The target is a bacterial toxin.

Target sequence: MRIRLSAAARRDLSGIWSYSAEKWDRAQADRYIRVIADGFDRLAAGTAKSRSADDIRRGYFKLVVGSHVVFYRKGASDVIEVVRILHQQMDFDRHL

Starting nanobody binder, numbered sequentially along its chain: EVQLVESGGGLVQAGGSLRLSCVASGIISEGSFLAWYRQPPGNERDWVATIHRVLTLYADSVKGRFTVSRDNAKNTLYLQMNSLEPEDTATYYCWDDKREIWGQGTLVTVSS

Modelled complex:
């Protein structure tokens, strides 16, 4: 399976990096992005411990990675579309 | 205004390698997604690879053969292409997601 990031998910990830780099440093921000990227690899390999997010949006799945939740859906032809990457403390109903 | 310029394209035999460069005329944001796309003759522009810091993503057709990288000090995006096949023949474009700009493209022709 392959990973596709929506425009919103790309903005989410860029914001996560920028916040982390400003708060700590670029090396730590890069390490955290790698944690998230490892999550994408597990989704693509089918080895992720993900759960349904139907209670928030029907047909969605979620994977907790670090302090964030990766929201995704399964598209045609073995494509996994990452829709959002939101901090665990956010109100997901408002942001999905 | 920032412009993107691709280079490194050319004619190569199947099984060969090429390294493409995309040089920005200004500073590329370290937090921006950068990508390579390609347009085969007579076809639509297809996604090839994406990079954001340490994150890299590849189209299935190039996985294991192509490597995307960037050098922020040189404002340059690279695409290392190995084990080239005739199906890789295309004009290759770079894309800066934050600025929403394309380069002008560099032609790669892979002969059998």
């Amino acid at each position: 399976m392959r990973i596709r990031l929506s425009a919103a998910a790309r903005r989410d990830l860029s914001g996560i990096w920028s916040y982390s780099a400003e708060k700590w440093d670029r090396a730590q921000a890069d390490r955290y992005i790698r944690v998230i990227a490892d999550g994408f690899d597990r989704l693509a390999a089918g080895t992720a411990k993900s759960r349904s997010a139907d209670d928030i949006r029907r047909g969605y799945f979620k994977l907790v990675v670090g302090s964030h939740v990766v929201f995704y859906r399964k598209g045609a032809s073995d494509v996994i579309e990452v829709v959002r990457i939101l901090h665990q403390q956010m109100d997901f109903d408002r942001h999905l | 205004e920032v412009q993107l310029v691709e280079s490194g394209g050319g004619l190569v035999q199947a099984g060969g390698s090429l390294r493409l460069s995309c040089v920005a005329s200004g500073i590329i944001s370290e937090g921006s997604f950068l990508a390579w796309y390609r347009q085969p003759p007579g076809n639509e522009r297809d996604w090839v690879a994406t990079i954001h810091r340490v994150l890299t993503l590849y189209a299935d057709s190039v996985k294991g053969r192509f490597t995307v990288s960037r050098d922020n000090a040189k404002n340059t995006l690279y695409l290392q292409m190995n084990s080239l096949e005739p199906e890789d023949t295309a004009t290759y474009y770079c894309w800066d997601d934050k600025r929403e700009i394309w380069g002008q493209g560099t032609l790669v022709t892979v002969s059998s």

All structures and binding effects described here are computed predictions, not measurements.

## Design 1

In the starting binder, our baseline, Arg53 touches the target's Trp17 and forms a salt bridge with Asp30, Val54 meets target Asp30, Ile33 and Arg34, and Leu55 meets target Phe40. Does editing Arg53 to Asn, Val54 to Tyr and Leu55 to Trp weaken or strengthen the association?

It greatly weakens the predicted association, leaving no reliable placement on the target. Lost charge or added bulk could be responsible.

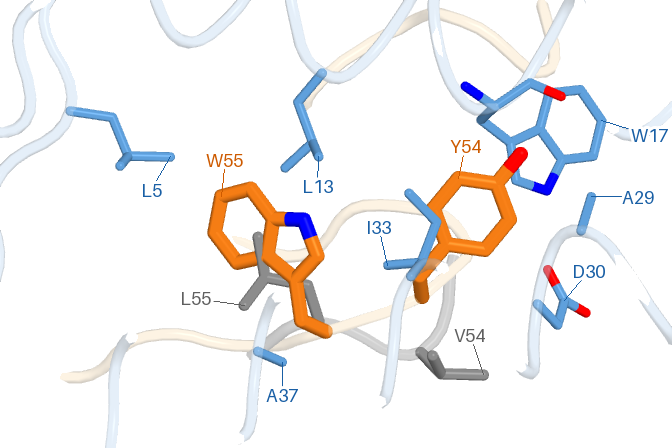
Val54 to Tyr and Leu55 to Trp, overlaid on the baseline near target Leu13, Asp30 and Ile33, with old side chains gray, new ones orange and target residues blue. In every panel, a dashed line is a polar contact in that particular model; the text goes by what most predictions agree on, which may be fewer bonds.

## Design 2

Binder Leu57 rests against target Leu5, and binder Asp97 forms a salt bridge with target Arg10. With Leu57 to Val and Asp97 to Glu, does the binder hold on any differently?

Yes, its predicted hold is far weaker, and its position is uncertain. Both edits preserve chemical character, so side-chain reach may matter.

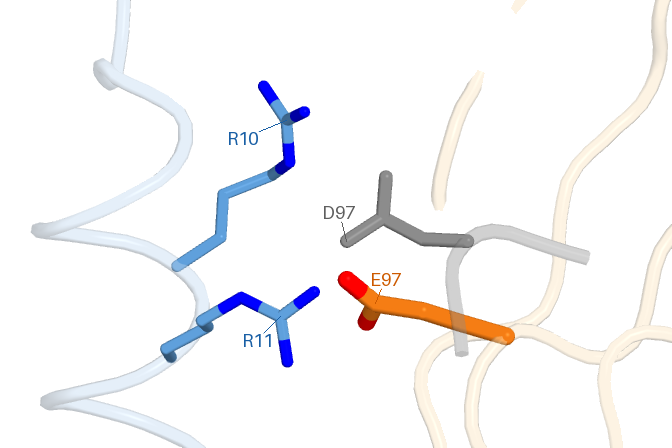
Asp97 to Glu beside target Arg10 and Arg11.

## Design 3

Binder His52 lies against target Trp17. What is the verdict on His52 to Ile: tighter, looser or the same?

Looser, the prediction says, with no dependable binding arrangement. A branched side chain may be a poor substitute for a flat ring beside tryptophan.

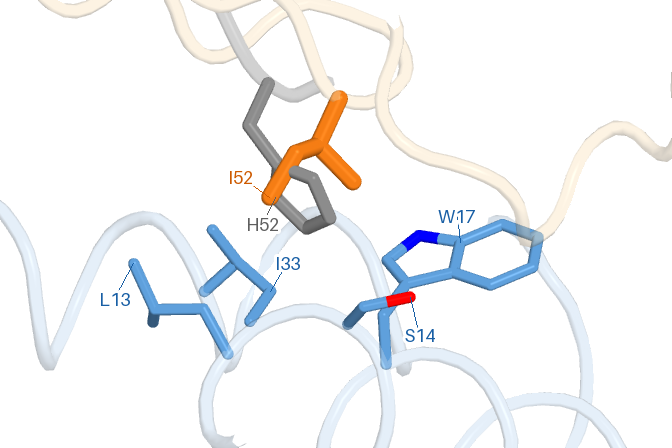
His52 to Ile near target Leu13, Ser14 and Trp17.

## Design 4

Binder His52 and Arg53 both touch target Trp17, Arg53 pairs with target Asp30, and Leu55 reaches target Phe40. Do His52 to Asp, Arg53 to Lys and Leu55 to Val weaken or strengthen binding?

They weaken predicted binding sharply, and the new contacts are unresolved. Lysine keeps the charge, but the design gives up two flat groups beside Trp17 and shortens a hydrophobic side chain, any of which could hurt.

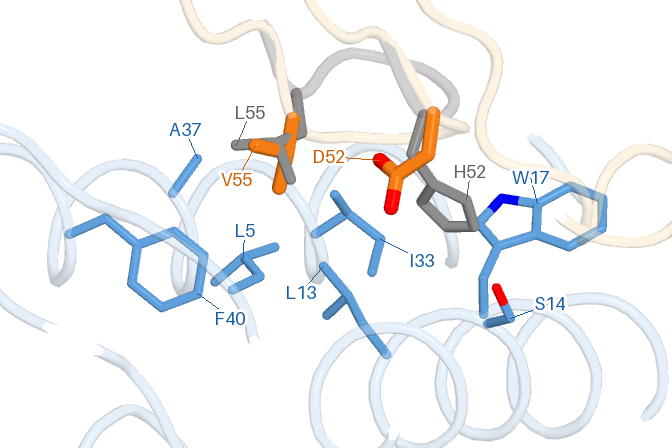
His52 to Asp and Leu55 to Val, overlaid on the baseline near target Trp17 and Phe40.

## Design 5

Binder Glu30 forms a salt bridge with target Arg26 and, like His52, touches target Trp17. If we edit Glu30 to Gln and His52 to Thr, does the hold change?

Yes, the modelled binder loses much of its hold and has no clear position. Neutral glutamine cannot form the salt bridge and threonine has no ring, so either edit may contribute.

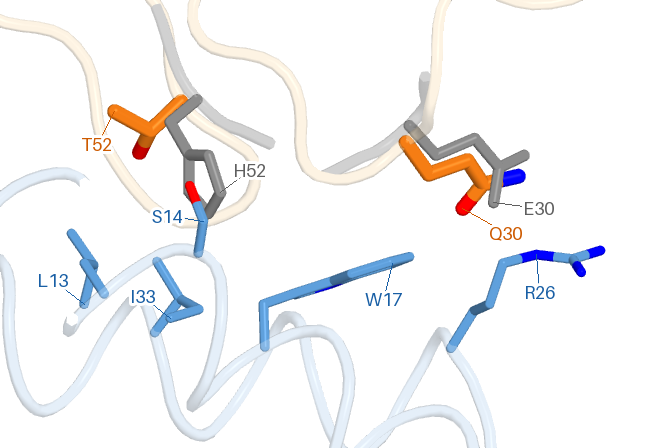
Glu30 to Gln and His52 to Thr, overlaid on the baseline near target Trp17 and Arg26.

## Design 6

Binder Arg53 touches target Trp17 and pairs with Asp30, though it also sits near the target's positive Arg26. Is Arg53 to Tyr tighter, looser or the same?

Much looser in the prediction, with no trustworthy placement. Removing the like charge is apparently no compensation for losing arginine's long, positive side chain.

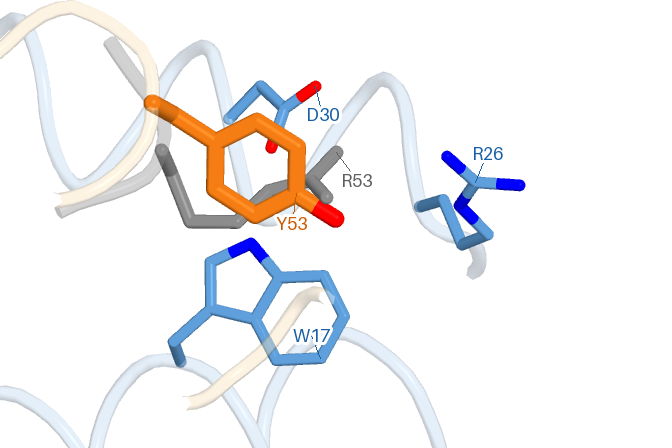
Arg53 to Tyr among target Trp17, Arg26 and Asp30.

## Design 7

Binder Gly31 makes a backbone hydrogen bond to target Ser14, while Arg53 and Asp97 form salt bridges with target Asp30 and Arg10. Do Gly31 to Ile, Arg53 to Asn and Asp97 to Glu weaken or strengthen the association?

They are predicted to weaken it, and the arrangement is unclear. Losing arginine is a plausible cause, though isoleucine could also strain the CDR1 loop.

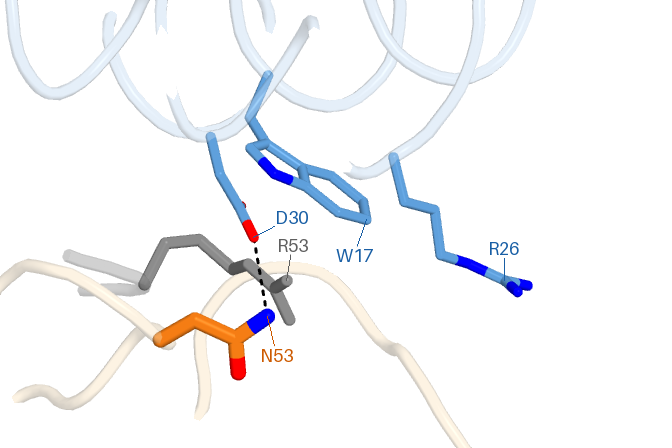
Arg53 to Asn near target Trp17, Arg26 and Asp30.

## Design 8

Binder Phe33 sits against target Leu5, Arg10 and Leu13, with Leu57 also on Leu5 and Asp97 paired with Arg10. Does the binder hold differently after Phe33 to Tyr, Leu57 to Phe and Asp97 to Ser?

Yes, its computed hold falls steeply, with no settled position. Serine forfeits the salt bridge, and the other edits may fit poorly against the target's leucines.

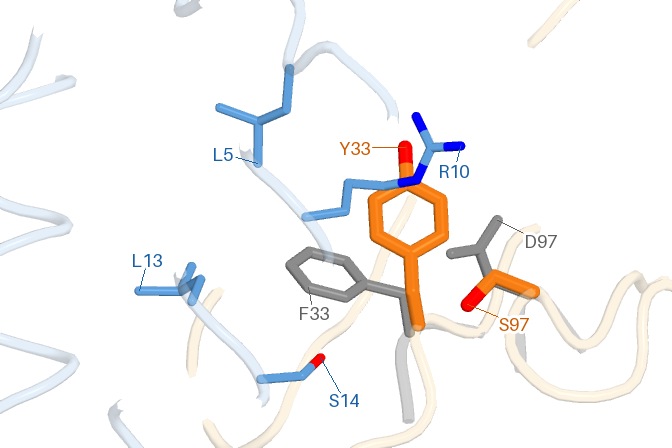
Phe33 to Tyr and Asp97 to Ser, overlaid on the baseline near target Leu5, Arg10 and Leu13.

## Design 9

Binder Phe33 covers target Leu5, Arg10 and Leu13, and binder Asp97 pairs with that same arginine. What is the verdict on Phe33 to Trp with Asp97 to Glu?

Tighter, by prediction, and both edits enter the baseline. Trp33 keeps those three contacts and adds a hydrogen bond to target Ser14, while Glu97 preserves the salt bridge. Tryptophan's broad ring and NH donor may suit this partly polar patch, though neither edit is tested alone.

Elsewhere, binder Trp47 gains contact with target Arg2, and His52 shifts from target Trp17 to Ser14. Binder Glu30 also leaves Trp17, and Gly31 loses its hydrogen bond.

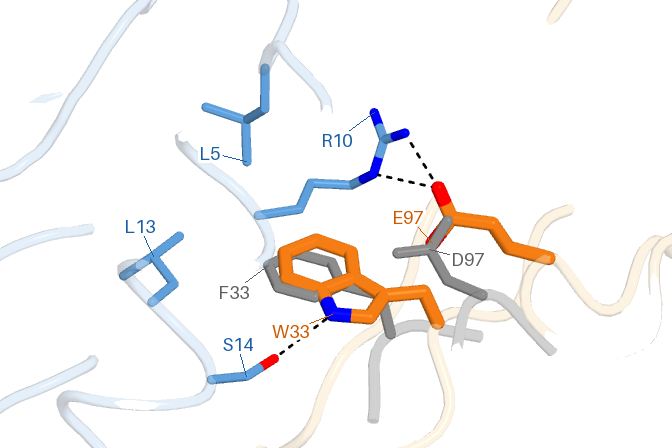
Phe33 to Trp and Asp97 to Glu beside target Leu5, Arg10, Leu13 and Ser14.

## Design 10

Binder Glu30 pairs with target Arg26, Trp33 spans target Leu5, Arg10, Leu13 and Ser14, and Leu55 now meets target Ala37 and Phe40. Do Glu30 to Tyr, Trp33 to Gln and Leu55 to Phe weaken or strengthen binding?

They weaken it greatly in the model, which finds no convincing placement. Removing both a salt bridge and a large aromatic surface is probably costly, and Phe55 may add to the loss.

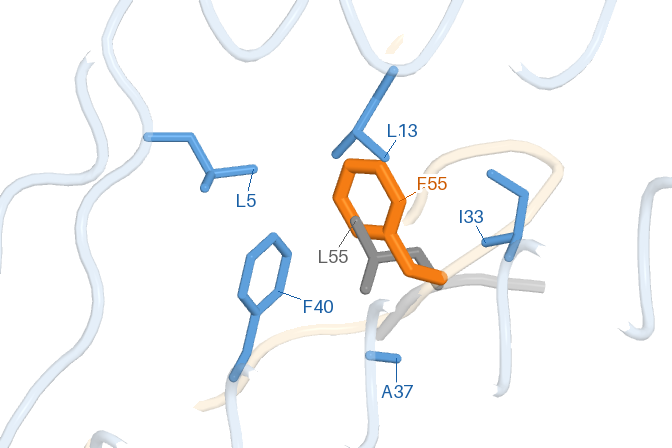
Leu55 to Phe, overlaid on the baseline near target Ala37 and Phe40.

## Design 11

Binder Trp33 hydrogen-bonds to target Ser14 and shares target Leu5 with Leu57, while Leu55 meets target Ala37 and Phe40. With Trp33 to Tyr, Leu55 to Val and Leu57 to Phe, does the hold change?

Yes, it is predicted to be far weaker, and the contacts are uncertain. All three side chains remain largely nonpolar, suggesting that shape matters as well.

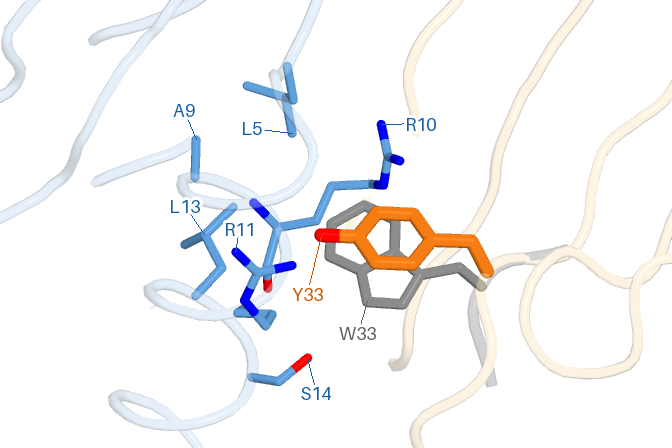
Trp33 to Tyr, overlaid on the baseline near target Leu5, Arg10, Leu13 and Ser14.

## Design 12

In this baseline, binder Arg53 touches target Trp17 and lies near Arg26, without its earlier salt bridge. Is Arg53 to Gln tighter, looser or the same?

Far looser, as computed, with no reliable arrangement. Arginine seems valuable even without the bridge, perhaps through a cation–π interaction with the tryptophan ring.

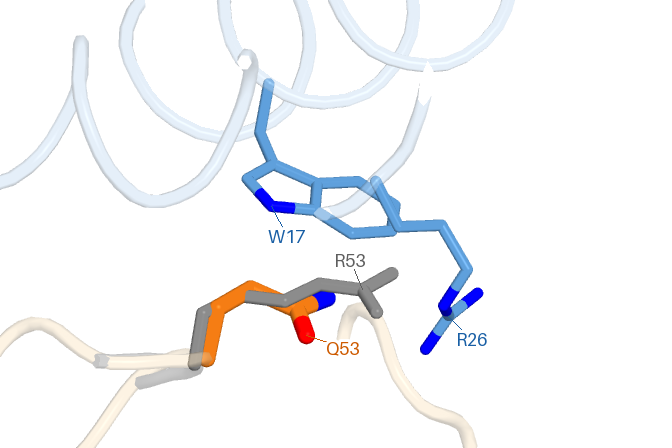
Arg53 to Gln beside target Trp17 and Arg26.

## Design 13

Binder Trp33 spans target Leu5, Arg10, Leu13 and Ser14, Val54 touches target Asp30, Ile33 and Arg34, and Leu55 meets target Ala37 and Phe40. Do Trp33 to Glu, Val54 to Tyr and Leu55 to Val weaken or strengthen the association?

They weaken the predicted association, and the binder sits differently. Glu33 pairs with target Arg34, and Val55 touches target Leu13. Tyr54 meets target Ile3, Leu5, Ala37 and Phe40 and hydrogen-bonds to Asp41. These new contacts apparently cannot replace the original fit.

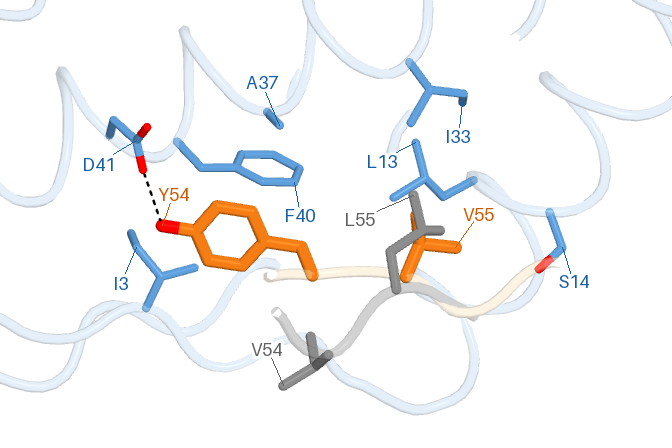
Val54 to Tyr and Leu55 to Val, with the binders superimposed near target Leu13, Phe40 and Asp41.

## Design 14

Binder Ser29 and Ser32 in CDR1 and Lys98 in CDR3 make no steady contact with the target. Does the binder hold differently with Ser29 to Pro, Ser32 to Ala and Lys98 to Asp?

Yes, it is predicted to hold better, and all three edits are carried forward. The new residues also lack steady contacts, although binder Leu57 now reaches target Ile3. The effect may be indirect, such as proline stiffening the loop, but the contacts do not identify a cause.

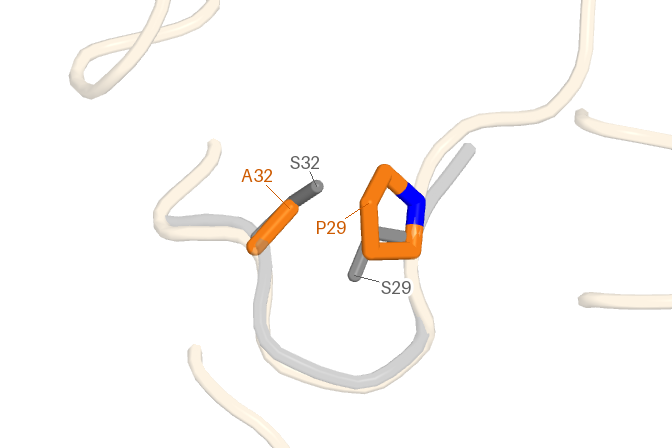
Ser29 to Pro and Ser32 to Ala, with no target residue close enough to be drawn.

## Design 15

Binder Arg53 lies against target Trp17, and Leu57 touches Ile3 and Leu5 on a target strand. What is the verdict on Arg53 to Asn with Leu57 to Tyr?

Much looser in the prediction, with the binder's position in doubt. Losing arginine could be enough, so the effect of Tyr57 remains unknown.

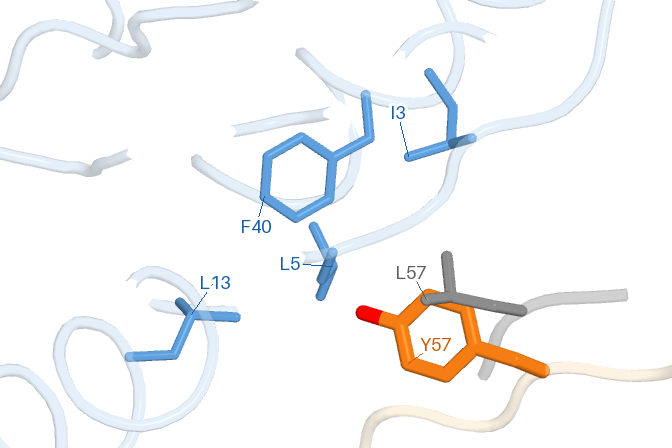
Leu57 to Tyr near target Ile3, Leu5 and Phe40.

## Design 16

Binder Leu55 rests against Ala37 and Phe40 on a target helix. Does Leu55 to Phe weaken or strengthen binding?

It greatly weakens predicted binding. Phe55 keeps both contacts and adds target Leu5, Leu13 and Ile33, while binder His52 gains a hydrogen bond to target Ser14. However, binder Leu57 loses target Leu5. The ring may crowd this hydrophobic pocket and displace its neighbor, so touching more residues need not mean fitting better.

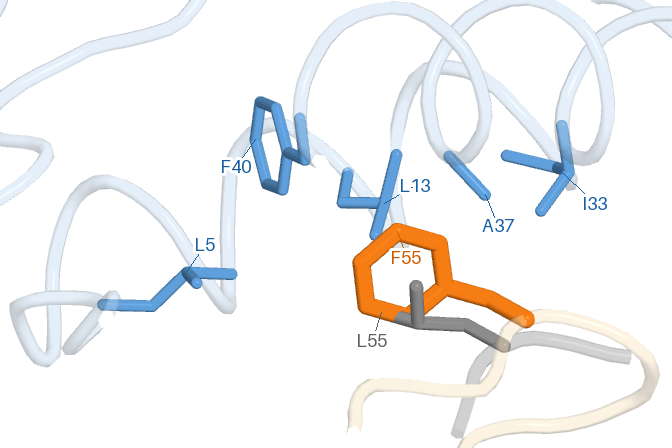
Leu55 to Phe among target Leu5, Leu13, Ile33, Ala37 and Phe40.

## Design 17

Binder Trp33 covers target Leu5, Arg10, Leu13 and Ser14, Leu55 meets target Ala37 and Phe40, and Leu57 meets target Ile3 and Leu5. Do Trp33 to Tyr, Leu55 to His and Leu57 to Phe change the hold?

Yes, the expected hold is far weaker, and no clear arrangement emerges. Polar histidine may suit the pocket poorly, but the other two edits also appear together in earlier losses.

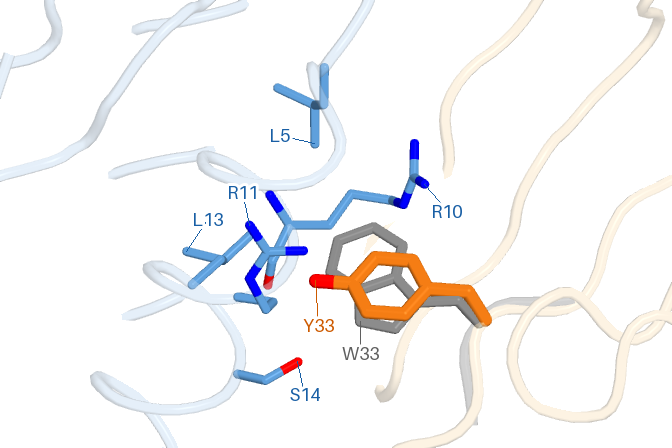
Trp33 to Tyr, overlaid on the baseline beside target Leu5, Arg10, Leu13 and Ser14.

## Design 18

Binder Leu55 touches target Ala37 and Phe40, and Glu97 forms a salt bridge with target Arg10. Is Leu55 to Tyr with Glu97 to Ile tighter, looser or the same?

Far looser, the model predicts. Tyr55 adds target Leu5 and Leu13, but Ile97 only grazes Arg10. Binder Leu57 again loses target Leu5, and Trp47 loses target Arg2. Crowding and the missing salt bridge probably both contribute.

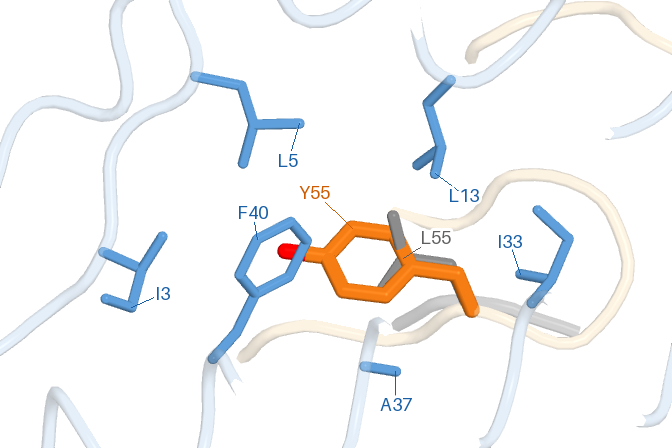
Leu55 to Tyr among target Leu5, Leu13, Ala37 and Phe40.

## Design 19

Binder His52 touches target Ser14. Does His52 to Phe weaken or strengthen the association?

It strengthens the predicted association and becomes the baseline. Phe52 keeps Ser14 and also reaches target Leu13 and Trp17. A flat, nonpolar ring seems to suit this helix face, consistent with the earlier losses involving Ile, Asp and Thr here.

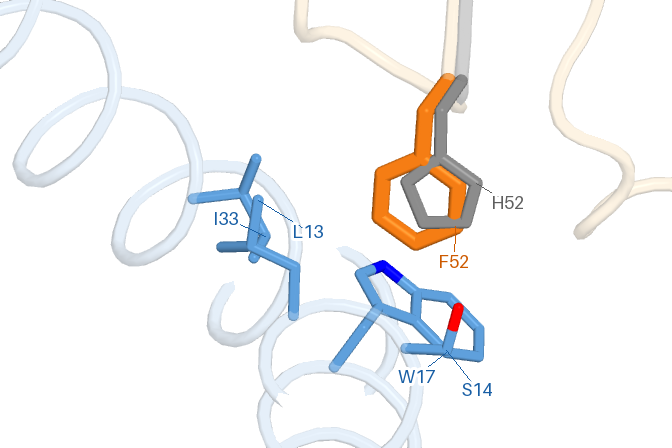
His52 to Phe beside target Leu13, Ser14 and Trp17.

## What does this target want from a binder?

Design 19 is the best overall, with a confidently modelled interface and far better predicted binding than the start. It carries Ser29 to Pro, Ser32 to Ala, Phe33 to Trp, His52 to Phe, Asp97 to Glu and Lys98 to Asp.

Final sequence: EVQLVESGGGLVQAGGSLRLSCVASGIIPEGAWLAWYRQPPGNERDWVATIFRVLTLYADSVKGRFTVSRDNAKNTLYLQMNSLEPEDTATYYCWDEDREIWGQGTLVTVSS

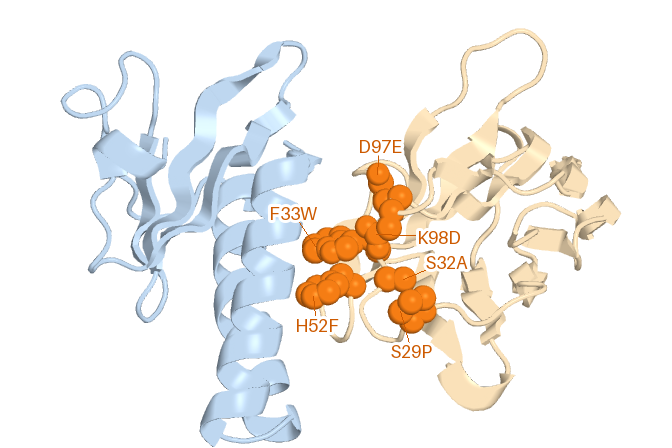
The final complex, with the target pale blue, the binder pale orange and side chains that differ from the start as orange spheres.

The predictions favor aromatic binder residues along the target helix bearing Leu13, Ser14 and Trp17: Trp33 for its broad surface and hydrogen bond, and Phe52 for its nonpolar ring. They also favor Arg53 against Trp17, despite the target's nearby Arg26.

Moderate aliphatic side chains suit the adjoining surface, with binder Val54 at target Asp30 and Ile33, Leu55 at target Ala37 and Phe40, and Leu57 at target Ile3 and Leu5. Acidic binder residues at 30 and 97 pair with target Arg26 and Arg10, and framework Trp47 meets target Arg2.

Single edits give the clearest predicted warnings: avoid Ile at binder position 52, Tyr or Gln at 53, and Phe at 55. Combined edits also argue, less firmly, against removing either acidic charge, shrinking Trp33, or resizing Val54 or Leu57.